# Designing a nanobody against a Toprim domain-containing protein

The target is a Toprim domain-containing protein from Nitrososphaerota.

Target sequence: MLVTEQEIQEIKKFVLQLNSMKDSIVAVEGKRDASALKRLGFSGEVIEFHRFGGIVNFADYVSRYEKIIILFDRDRKGRYLTGKTIQLLQRRTKIDLSFKRKLTSITNGKIRFTEQLICYESYLV

Starting nanobody, numbered sequentially rather than by an antibody scheme: QLQLVESGGGLVQAGGSMRLSCAASRNFDFLVSGWHRQAPGKQRELVAKIVNDETYYADSVKGRFTISRDNTKNTVYLQMNSLKVEDTAVYYCAAWAANGVSVYWGQGTQVTVSS

Modelled complex:
Amino acid sequence: MLVTEQEIQEIKKFVLQLNSMKDSIVAVEGKRDASALKRLGFSGEVIEFHRFGGIVNFADYVSRYEKIIILFDRDRKGRYLTGKTIQLLQRRTKIDLSFKRKLTSITNGKIRFTEQLICYESYLV
Amino acid sequence: QLQLVESGGGLVQAGGSMRLSCAASRNFDFLVSGWHRQAPGKQRELVAKIVNDETYYADSVKGRFTISRDNTKNTVYLQMNSLKVEDTAVYYCAAWAANGVSVYWGQGTQVTVSS
């Protein structure tokens, strides 16, 4: 798949913006998603939904943070988890969906699973 | 403005060792830093990189080369051991600084491995 120079620059901006977030936790579904973000240069804290044994345990843990940045997959399961997380946390923790929207815009919908971000790794340096 | 300056290249016998250095002209926080090489008539290839304190190597150099960083000196190193004639190339350092989207490249340093 051909990756444009503009797309590469926007992915770098995405990583820089994500790294600038304070008192925040980034939530992804699983280990491969977390690894992809870290390999792109994200240096903040990432947690994996699948480590918590359910949405209630997950929500209780993330409520410790001022803000949760949700980066679940763009599929039926990811949309469900996003909605349930919002329902459980909307009065307890700020919920940031803007990075998910930025990612969809930058990639023109080509990335449906967060782990697919690894395809940009070789273009960053 | 940021500049990267390589040093340490030269002529070495096969089986020998060499250490390349890449000094940054200013104190920057690098998200990714690394070494590439380009042999005559070939495309530039990644040799090694550091991403958030994790190291990655091309298969052709794994076990022989070690990348490291000294943040107090703003310098990235490439320790090259058990050198082979096929390691002969111009070696370039590159870095992506945390304050922007630009990748900075050094001028290159020649490494020649003689049999």
């Amino acid at each position: 798949m051909l990756v444009t120079e503009q797309e590469i620059q926007e992915i770098k901006k995405f990583v820089l913006q994500l790294n600038s977030m304070k008192d925040s936790i980034v939530a992804v579904e699983g280990k491969r998603d977390a690894s992809a973000l870290k390999r792109l240069g994200f240096s903040g804290e990432v947690i994996e939904f699948h480590r918590f044994g359910g949405i209630v345990n997950f929500a209780d843990y993330v409520s410790r943070y001022e803000k949760i940045i949700i980066l679940f997959d763009r599929d039926r399961k990811g949309r469900y988890l996003t909605g349930k997380t919002i329902q459980l946390l909307q009065r307890r923790t700020k919920i940031d969906l803007s990075f998910k929207r930025k990612l969809t815009s930058i990639t023109n919908g080509k990335i449906r699973f967060t782990e697919q971000l690894i395809c940009y790794e070789s273009y960053l340096v | 403005q940021l500049q990267l300056v390589e040093s340490g290249g030269g002529l070495v016998q096969a089986g020998g060792s060499m250490r390349l250095s890449c000094a940054a002209s200013r104190n920057f926080d690098f998200l990714v830093s690394g070494w590439h090489r380009q042999a005559p008539g070939k495309q530039r290839e990644l040799v090694a990189k550091i991403v958030n304190d994790e190291t990655y190597y091309a298969d052709s150099v794994k076990g022989r080369f070690t990348i490291s960083r000294d943040n107090t000196k703003n310098t990235v190193y490439l320790q090259m051991n058990s050198l082979k004639v096929e390691d002969t190339a111009v070696y370039y350092c590159a870095a992506w600084a945390a304050n922007g989207v630009s990748v900075y490249w050094g001028q290159g340093t020649q490494v020649t491995v003689s049999s």

Every binding outcome here is computed from predicted structures, and nothing is measured.

## CDR3 and the target's charged residues

Q: In trial 1, how do the binder substitutions A97->P and V101->I alter the interaction with the target?

A: The predicted interaction is enhanced over the starting design. In CDR3, V101 rests against target K12 and K13, with a backbone hydrogen bond to K12. The longer I101 keeps these contacts and reaches Q9 on the same target helix, while binder V103 gains contact with target V125. Neither A97 nor P97 touches the target steadily, though proline may stiffen the loop. Their effects cannot be separated, and both substitutions enter the running best.

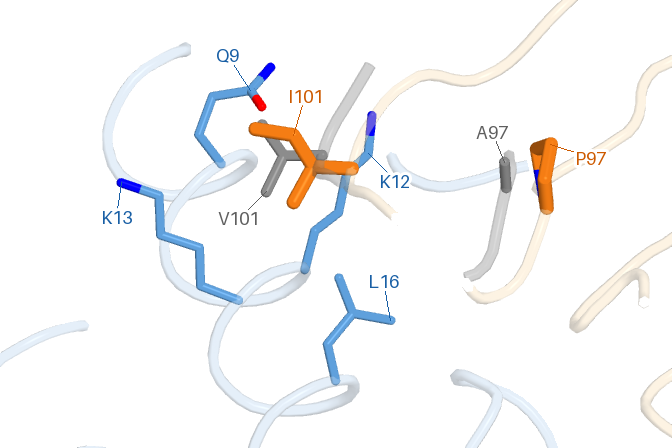
V101->I and A97->P near target Q9, K12, K13 and L16, with old side chains gray, new ones orange and target residues blue. Here and below, any dashes link polar atoms that lie close in one sampled model; the text goes by what most predictions agree on, which may be fewer bonds.

Q: In trial 2, are Y56->E and I101->Q together favourable or unfavourable for binding?

A: Strongly unfavourable, as modelled against the running best. Y56 in CDR2 lies against target R39, and binder I101 lines the helix at Q9, K12 and K13. The variant cannot be placed reliably, so its contacts are unknown. Glutamate could in principle pair with arginine, but both substitutions give up nonpolar surface, which may matter more.

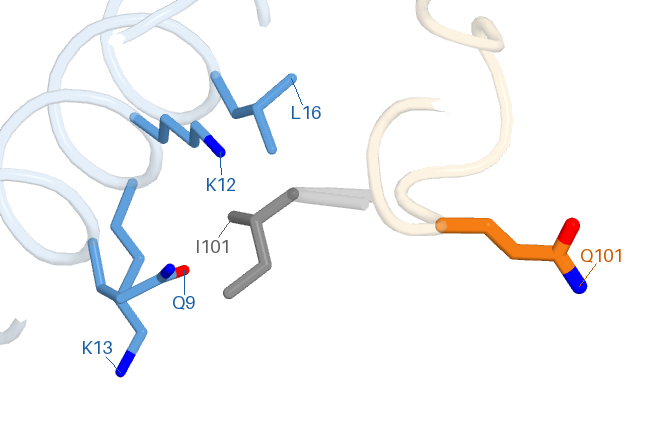
I101->Q laid onto the earlier pose, beside target Q9, K12, K13 and L16.

Q: True or false for trial 3: would K49->Y boost the binder's affinity?

A: False; predicted affinity falls sharply. K49 in CDR2 forms a salt bridge with target E121, whereas the tyrosine variant finds no dependable binding position. A neutral ring cannot replace that charge pairing, which is a likely cause.

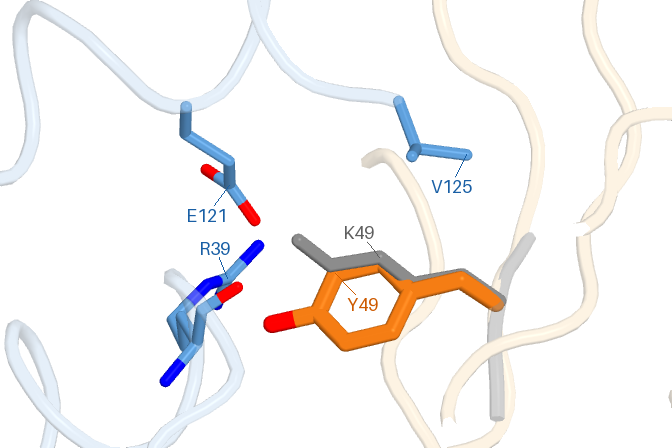
K49->Y overlaid on the earlier pose, with target R39, E121 and V125.

Q: If I introduce G100->F and V103->L in trial 4, does binding go down?

A: Yes, it is predicted to drop steeply. In CDR3, G100 only grazes target L16, and V103 meets V125, the last residue of the target chain. The variant has no clear placement. Phenylalanine may crowd the loop or leucine may fit poorly, but either could be responsible.

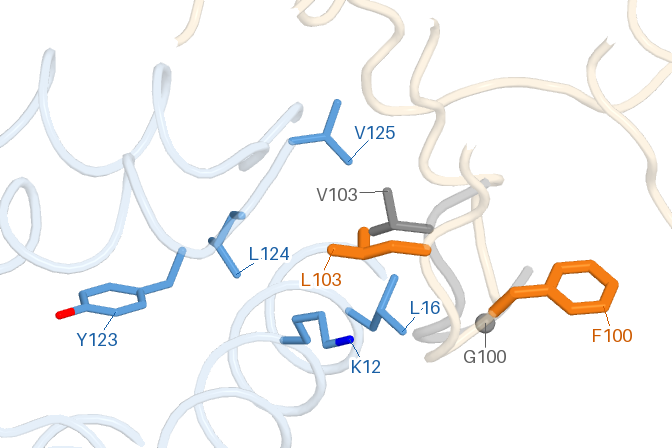
V103->L and G100->F with target K12, L16, Y123, L124 and V125.

## The start of CDR3 and nearby CDR2

Q: How does W96->S alter the interaction in trial 5?

A: The modelled interaction is greatly diminished. Binder W96 spreads its indole ring across target K12, V15 and L16 and also reaches V125. With serine, no convincing complex emerges. So small and polar a side chain probably leaves this largely hydrophobic patch uncovered.

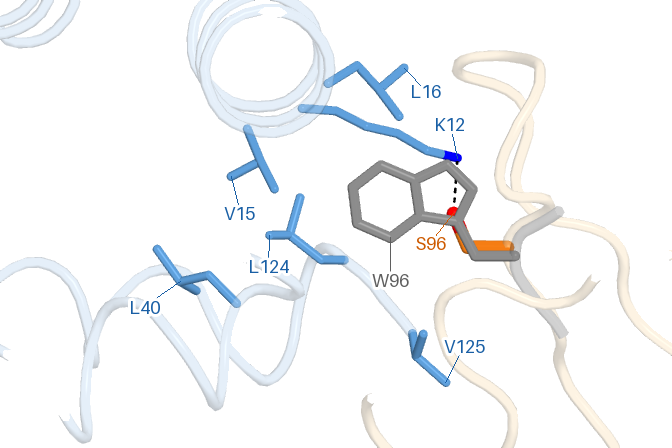
W96->S facing target K12, V15, L16 and V125.

Q: Is trial 6, V51->D with A94->I, favourable or unfavourable for binding?

A: Very unfavourable in the prediction. V51 in CDR2 lightly brushes target K38, R39 and G41, and A94 in CDR3 just reaches target V125. The variant's position is uncertain, so nothing shows aspartate pairing with the nearby positive charges. Partial burial of its charge, or crowding by isoleucine, could explain the loss.

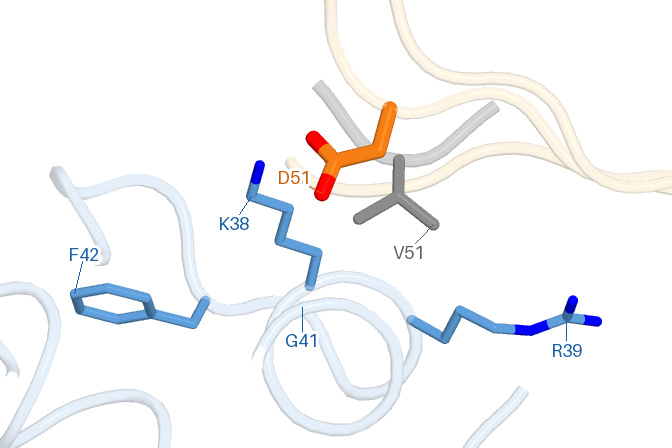
V51->D laid onto the earlier pose, near target K38, R39, G41 and F42.

Q: True or false for trial 7: would W96->V raise affinity for the target?

A: False; computed affinity goes far down. The variant settles into no reliable arrangement to replace the tryptophan's contacts with target K12, V15, L16 and V125. Since valine fares badly just as serine does, hydrophobic character alone seems insufficient, and the ring's breadth probably matters.

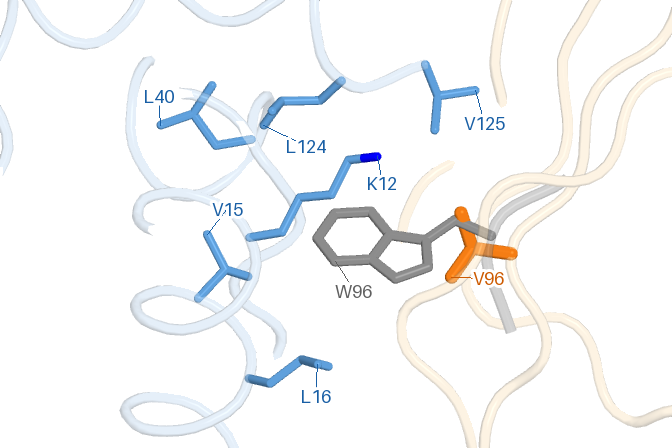
W96->V superimposed on the earlier pose, with target K12, V15, L16 and V125.

Q: If I combine W96->Y and V103->Y in trial 8, does binding weaken?

A: Yes, predicted binding weakens greatly. Binder W96 covers the target helix around V15 and shares target V125 with binder V103; where the tyrosines would sit is unresolved. Tyrosine is smaller than tryptophan and much larger than valine, so either site could be mismatched.

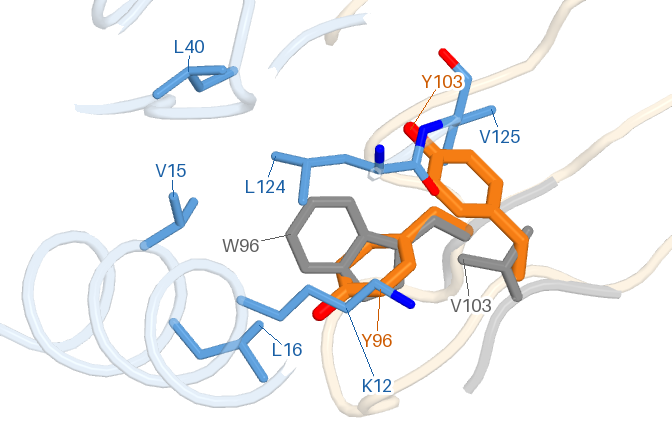
W96->Y and V103->Y on the earlier pose, with target K12, V15, L16 and V125.

Q: In trial 9, what do V51->Q and V103->W do to the interaction?

A: They are predicted to diminish it severely. Binder V51 skims target K38, R39 and G41, and binder V103 sits against target V125. Both replacements are larger, and the variant yields no trustworthy pose. Crowding is plausible but cannot be assigned to one site.

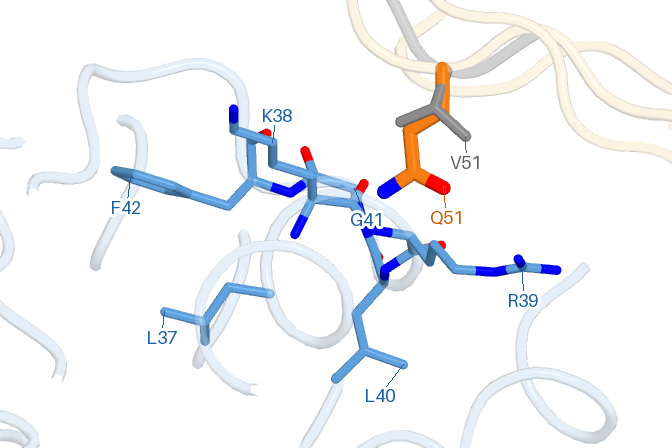
V51->Q overlaid on the earlier pose, beside target L37 through F42.

Q: Is A94->K, in trial 10, favourable or unfavourable for binding?

A: Highly unfavourable, by prediction. Binder A94 makes only glancing contact with target V125, and the lysine variant has no well-defined placement. Losing so faint a contact explains little. More likely, a long charged chain does not fit where a methyl group does.

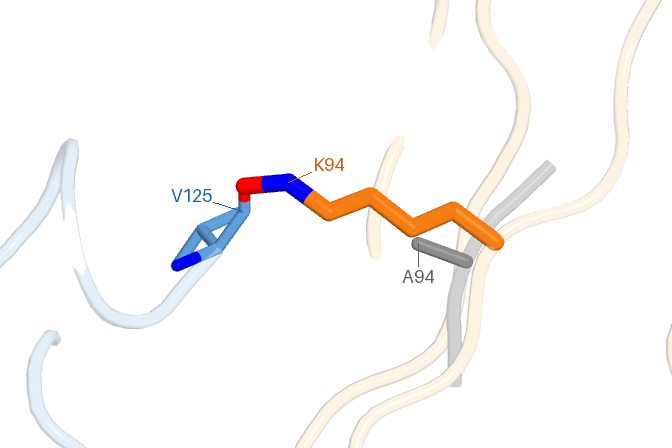
A94->K next to target V125.

## The CDR2 turn and the CDR3 loop

Q: True or false for trial 11: would N52->F increase affinity?

A: False; expected affinity is much lower. N52 in CDR2 hydrogen-bonds to the backbone of target F42 and leans on S43. F52 keeps the S43 contact but loses the bond, while binder framework residue H36 gains a hydrogen bond to the backbone of target V125. The bulky, rigid ring may suit this target loop too poorly to make up for what it replaces.

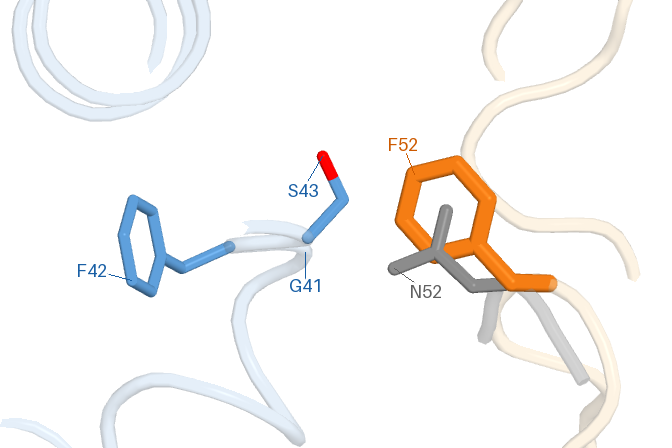
N52->F beside target G41, F42 and S43.

Q: If I introduce G100->P in trial 12, does binding go down?

A: Yes, modelled binding drops a long way. Binder G100 scarcely meets target L16, and the proline variant cannot be positioned with confidence. The contacts do not explain the loss, but the loop may need a backbone shape that glycine allows and proline forbids.

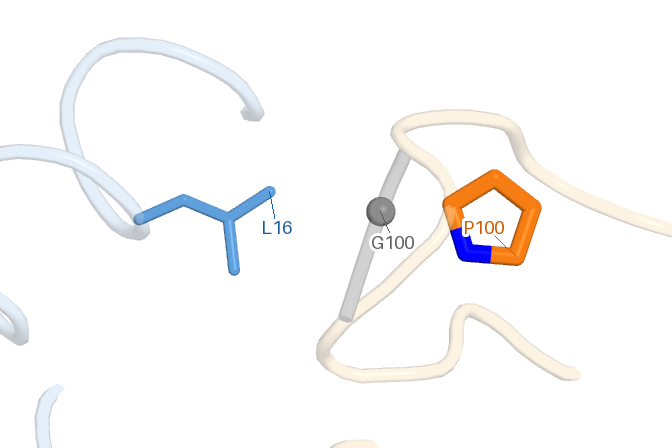
G100->P near target L16.

Q: How do A94->M and W96->D change the interaction in trial 13?

A: The computed interaction is much weaker. Methionine enlarges a binder position at the edge of target V125, and aspartate replaces the ring covering target K12, V15, L16 and V125. No dependable complex results. This agrees with the earlier single substitutions at both positions, though the share of each is unknown.

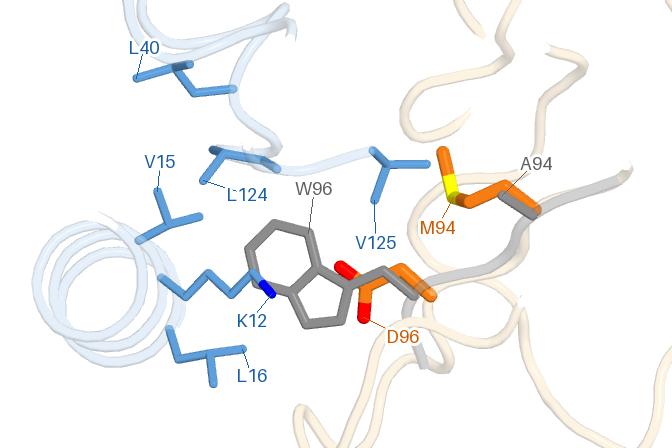
W96->D and A94->M laid onto the earlier pose, with target K12, V15, L16 and V125.

Q: Does trial 14, W96->Y with I101->E, favour or disfavour binding?

A: It strongly disfavours predicted binding. Binder W96 and I101 together cover the target helix from Q9 to L16, and the variant's contacts are undetermined. Glutamate might attract target K12 and K13, but lysine also has a nonpolar stem, which may suit isoleucine better. As in trial 8, the effect of W96->Y is not isolated.

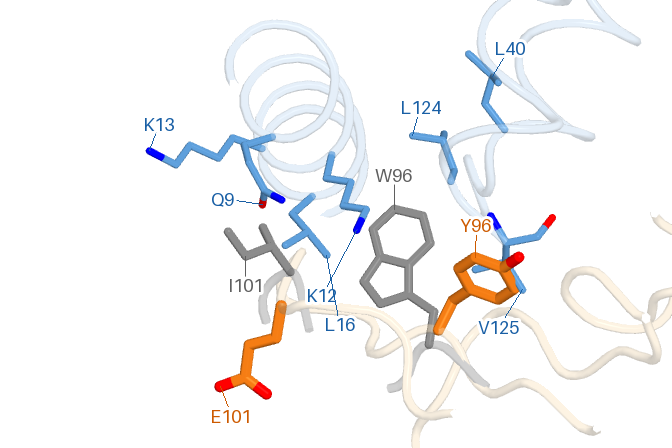
W96->Y and I101->E on the earlier pose, with target Q9, K12, K13, L16 and V125.

## CDR1 and the target loop around G41

Q: True or false for trial 15: would L31->F improve affinity?

A: False; predicted affinity declines heavily. L31 in CDR1 lies just within reach of target V15, L16, N19 and G41. A larger residue might fill that space, yet the variant adopts no clear pose. The ring may be the wrong shape or may disturb the binder's own loops.

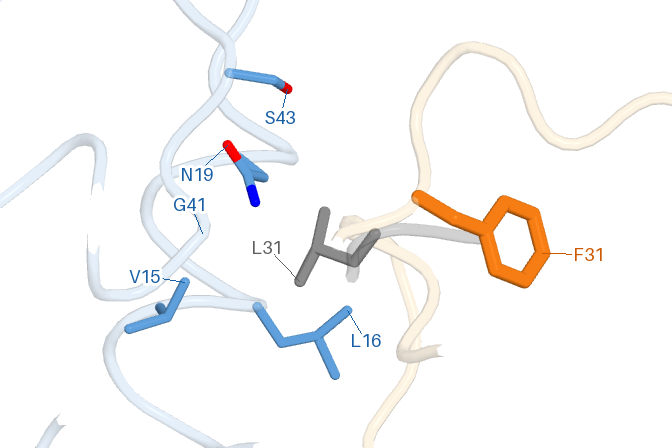
L31->F among target V15, L16, N19, G41 and S43.

Q: If I introduce V32->I in trial 16, does binding fall?

A: No, it is predicted to rise. Both V32 and I32 in CDR1 press against target V125, while binder W96 loses its contact with that residue. The extra carbon may fill the space more snugly, though the contacts alone do not explain the gain. I32 joins P97 and I101 in the running best.

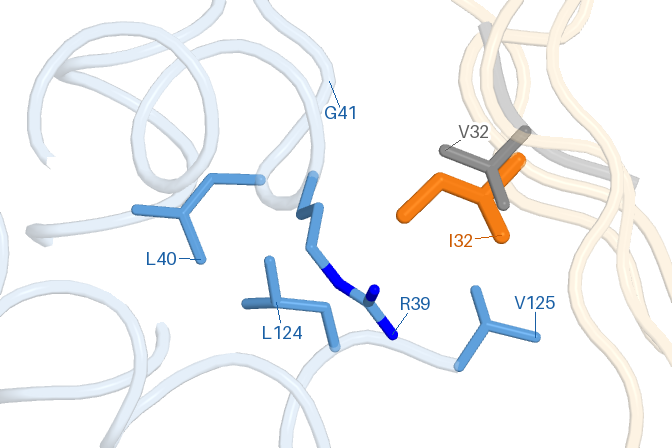
V32->I with target R39, L40, G41, L124 and V125.

Q: In trial 17, how does N52->I alter the interaction?

A: It leaves the predicted interaction about the same. In the running best, N52 hydrogen-bonds to the backbone of target G41 and F42 and touches S43. I52 gives up those bonds and nestles against G41 and S43. Packing seems to compensate here in a way it does not for the larger phenylalanine. The running best keeps N52.

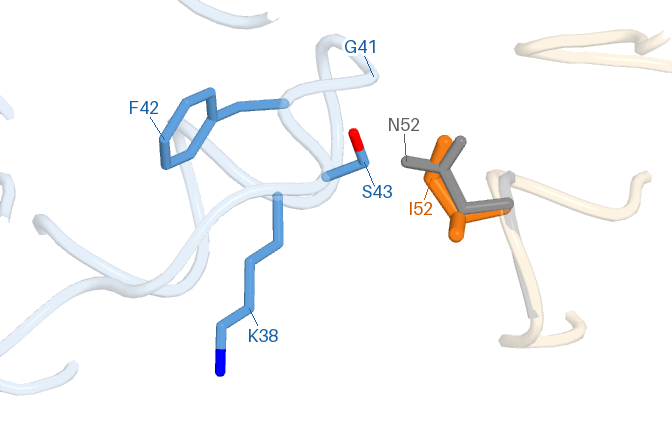
N52->I beside target K38, G41, F42 and S43.

## The whole interface

The best design overall comes from trial 16 and carries V32->I, A97->P and V101->I. It is predicted to bind far better than the start, with a confidently modelled interface.

Final sequence: QLQLVESGGGLVQAGGSMRLSCAASRNFDFLISGWHRQAPGKQRELVAKIVNDETYYADSVKGRFTISRDNTKNTVYLQMNSLKVEDTAVYYCAAWPANGISVYWGQGTQVTVSS

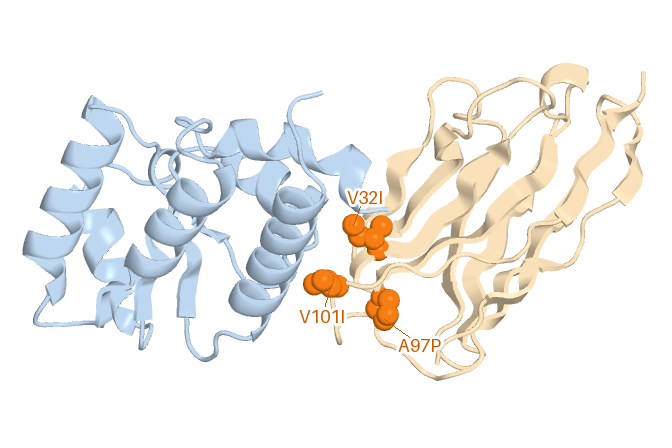
The final complex, with the target pale blue, the binder pale orange and side chains that differ from the start as orange spheres.

The predictions favour broad nonpolar cover for the target helix: binder W96 over K12, V15 and L16, and binder I101 along Q9, K12 and K13, accompanied by P97. Around target V125, they favour binder I32 alongside H36 and a compact V103. In CDR2, they favour a positive K49 opposite target E121, with binder V51 and Y56 against target R39. Binder position 52 can meet the target loop with either asparagine's hydrogen bonds or isoleucine's packing.

In the binder, the predictions disfavour shrinking W96, replacing K49 with tyrosine, and placing phenylalanine at 31 or 52, lysine at 94 or proline at 100. More polar residues at 51, 56 and 101 and larger ones at 103 also look risky, though that evidence comes only from paired substitutions.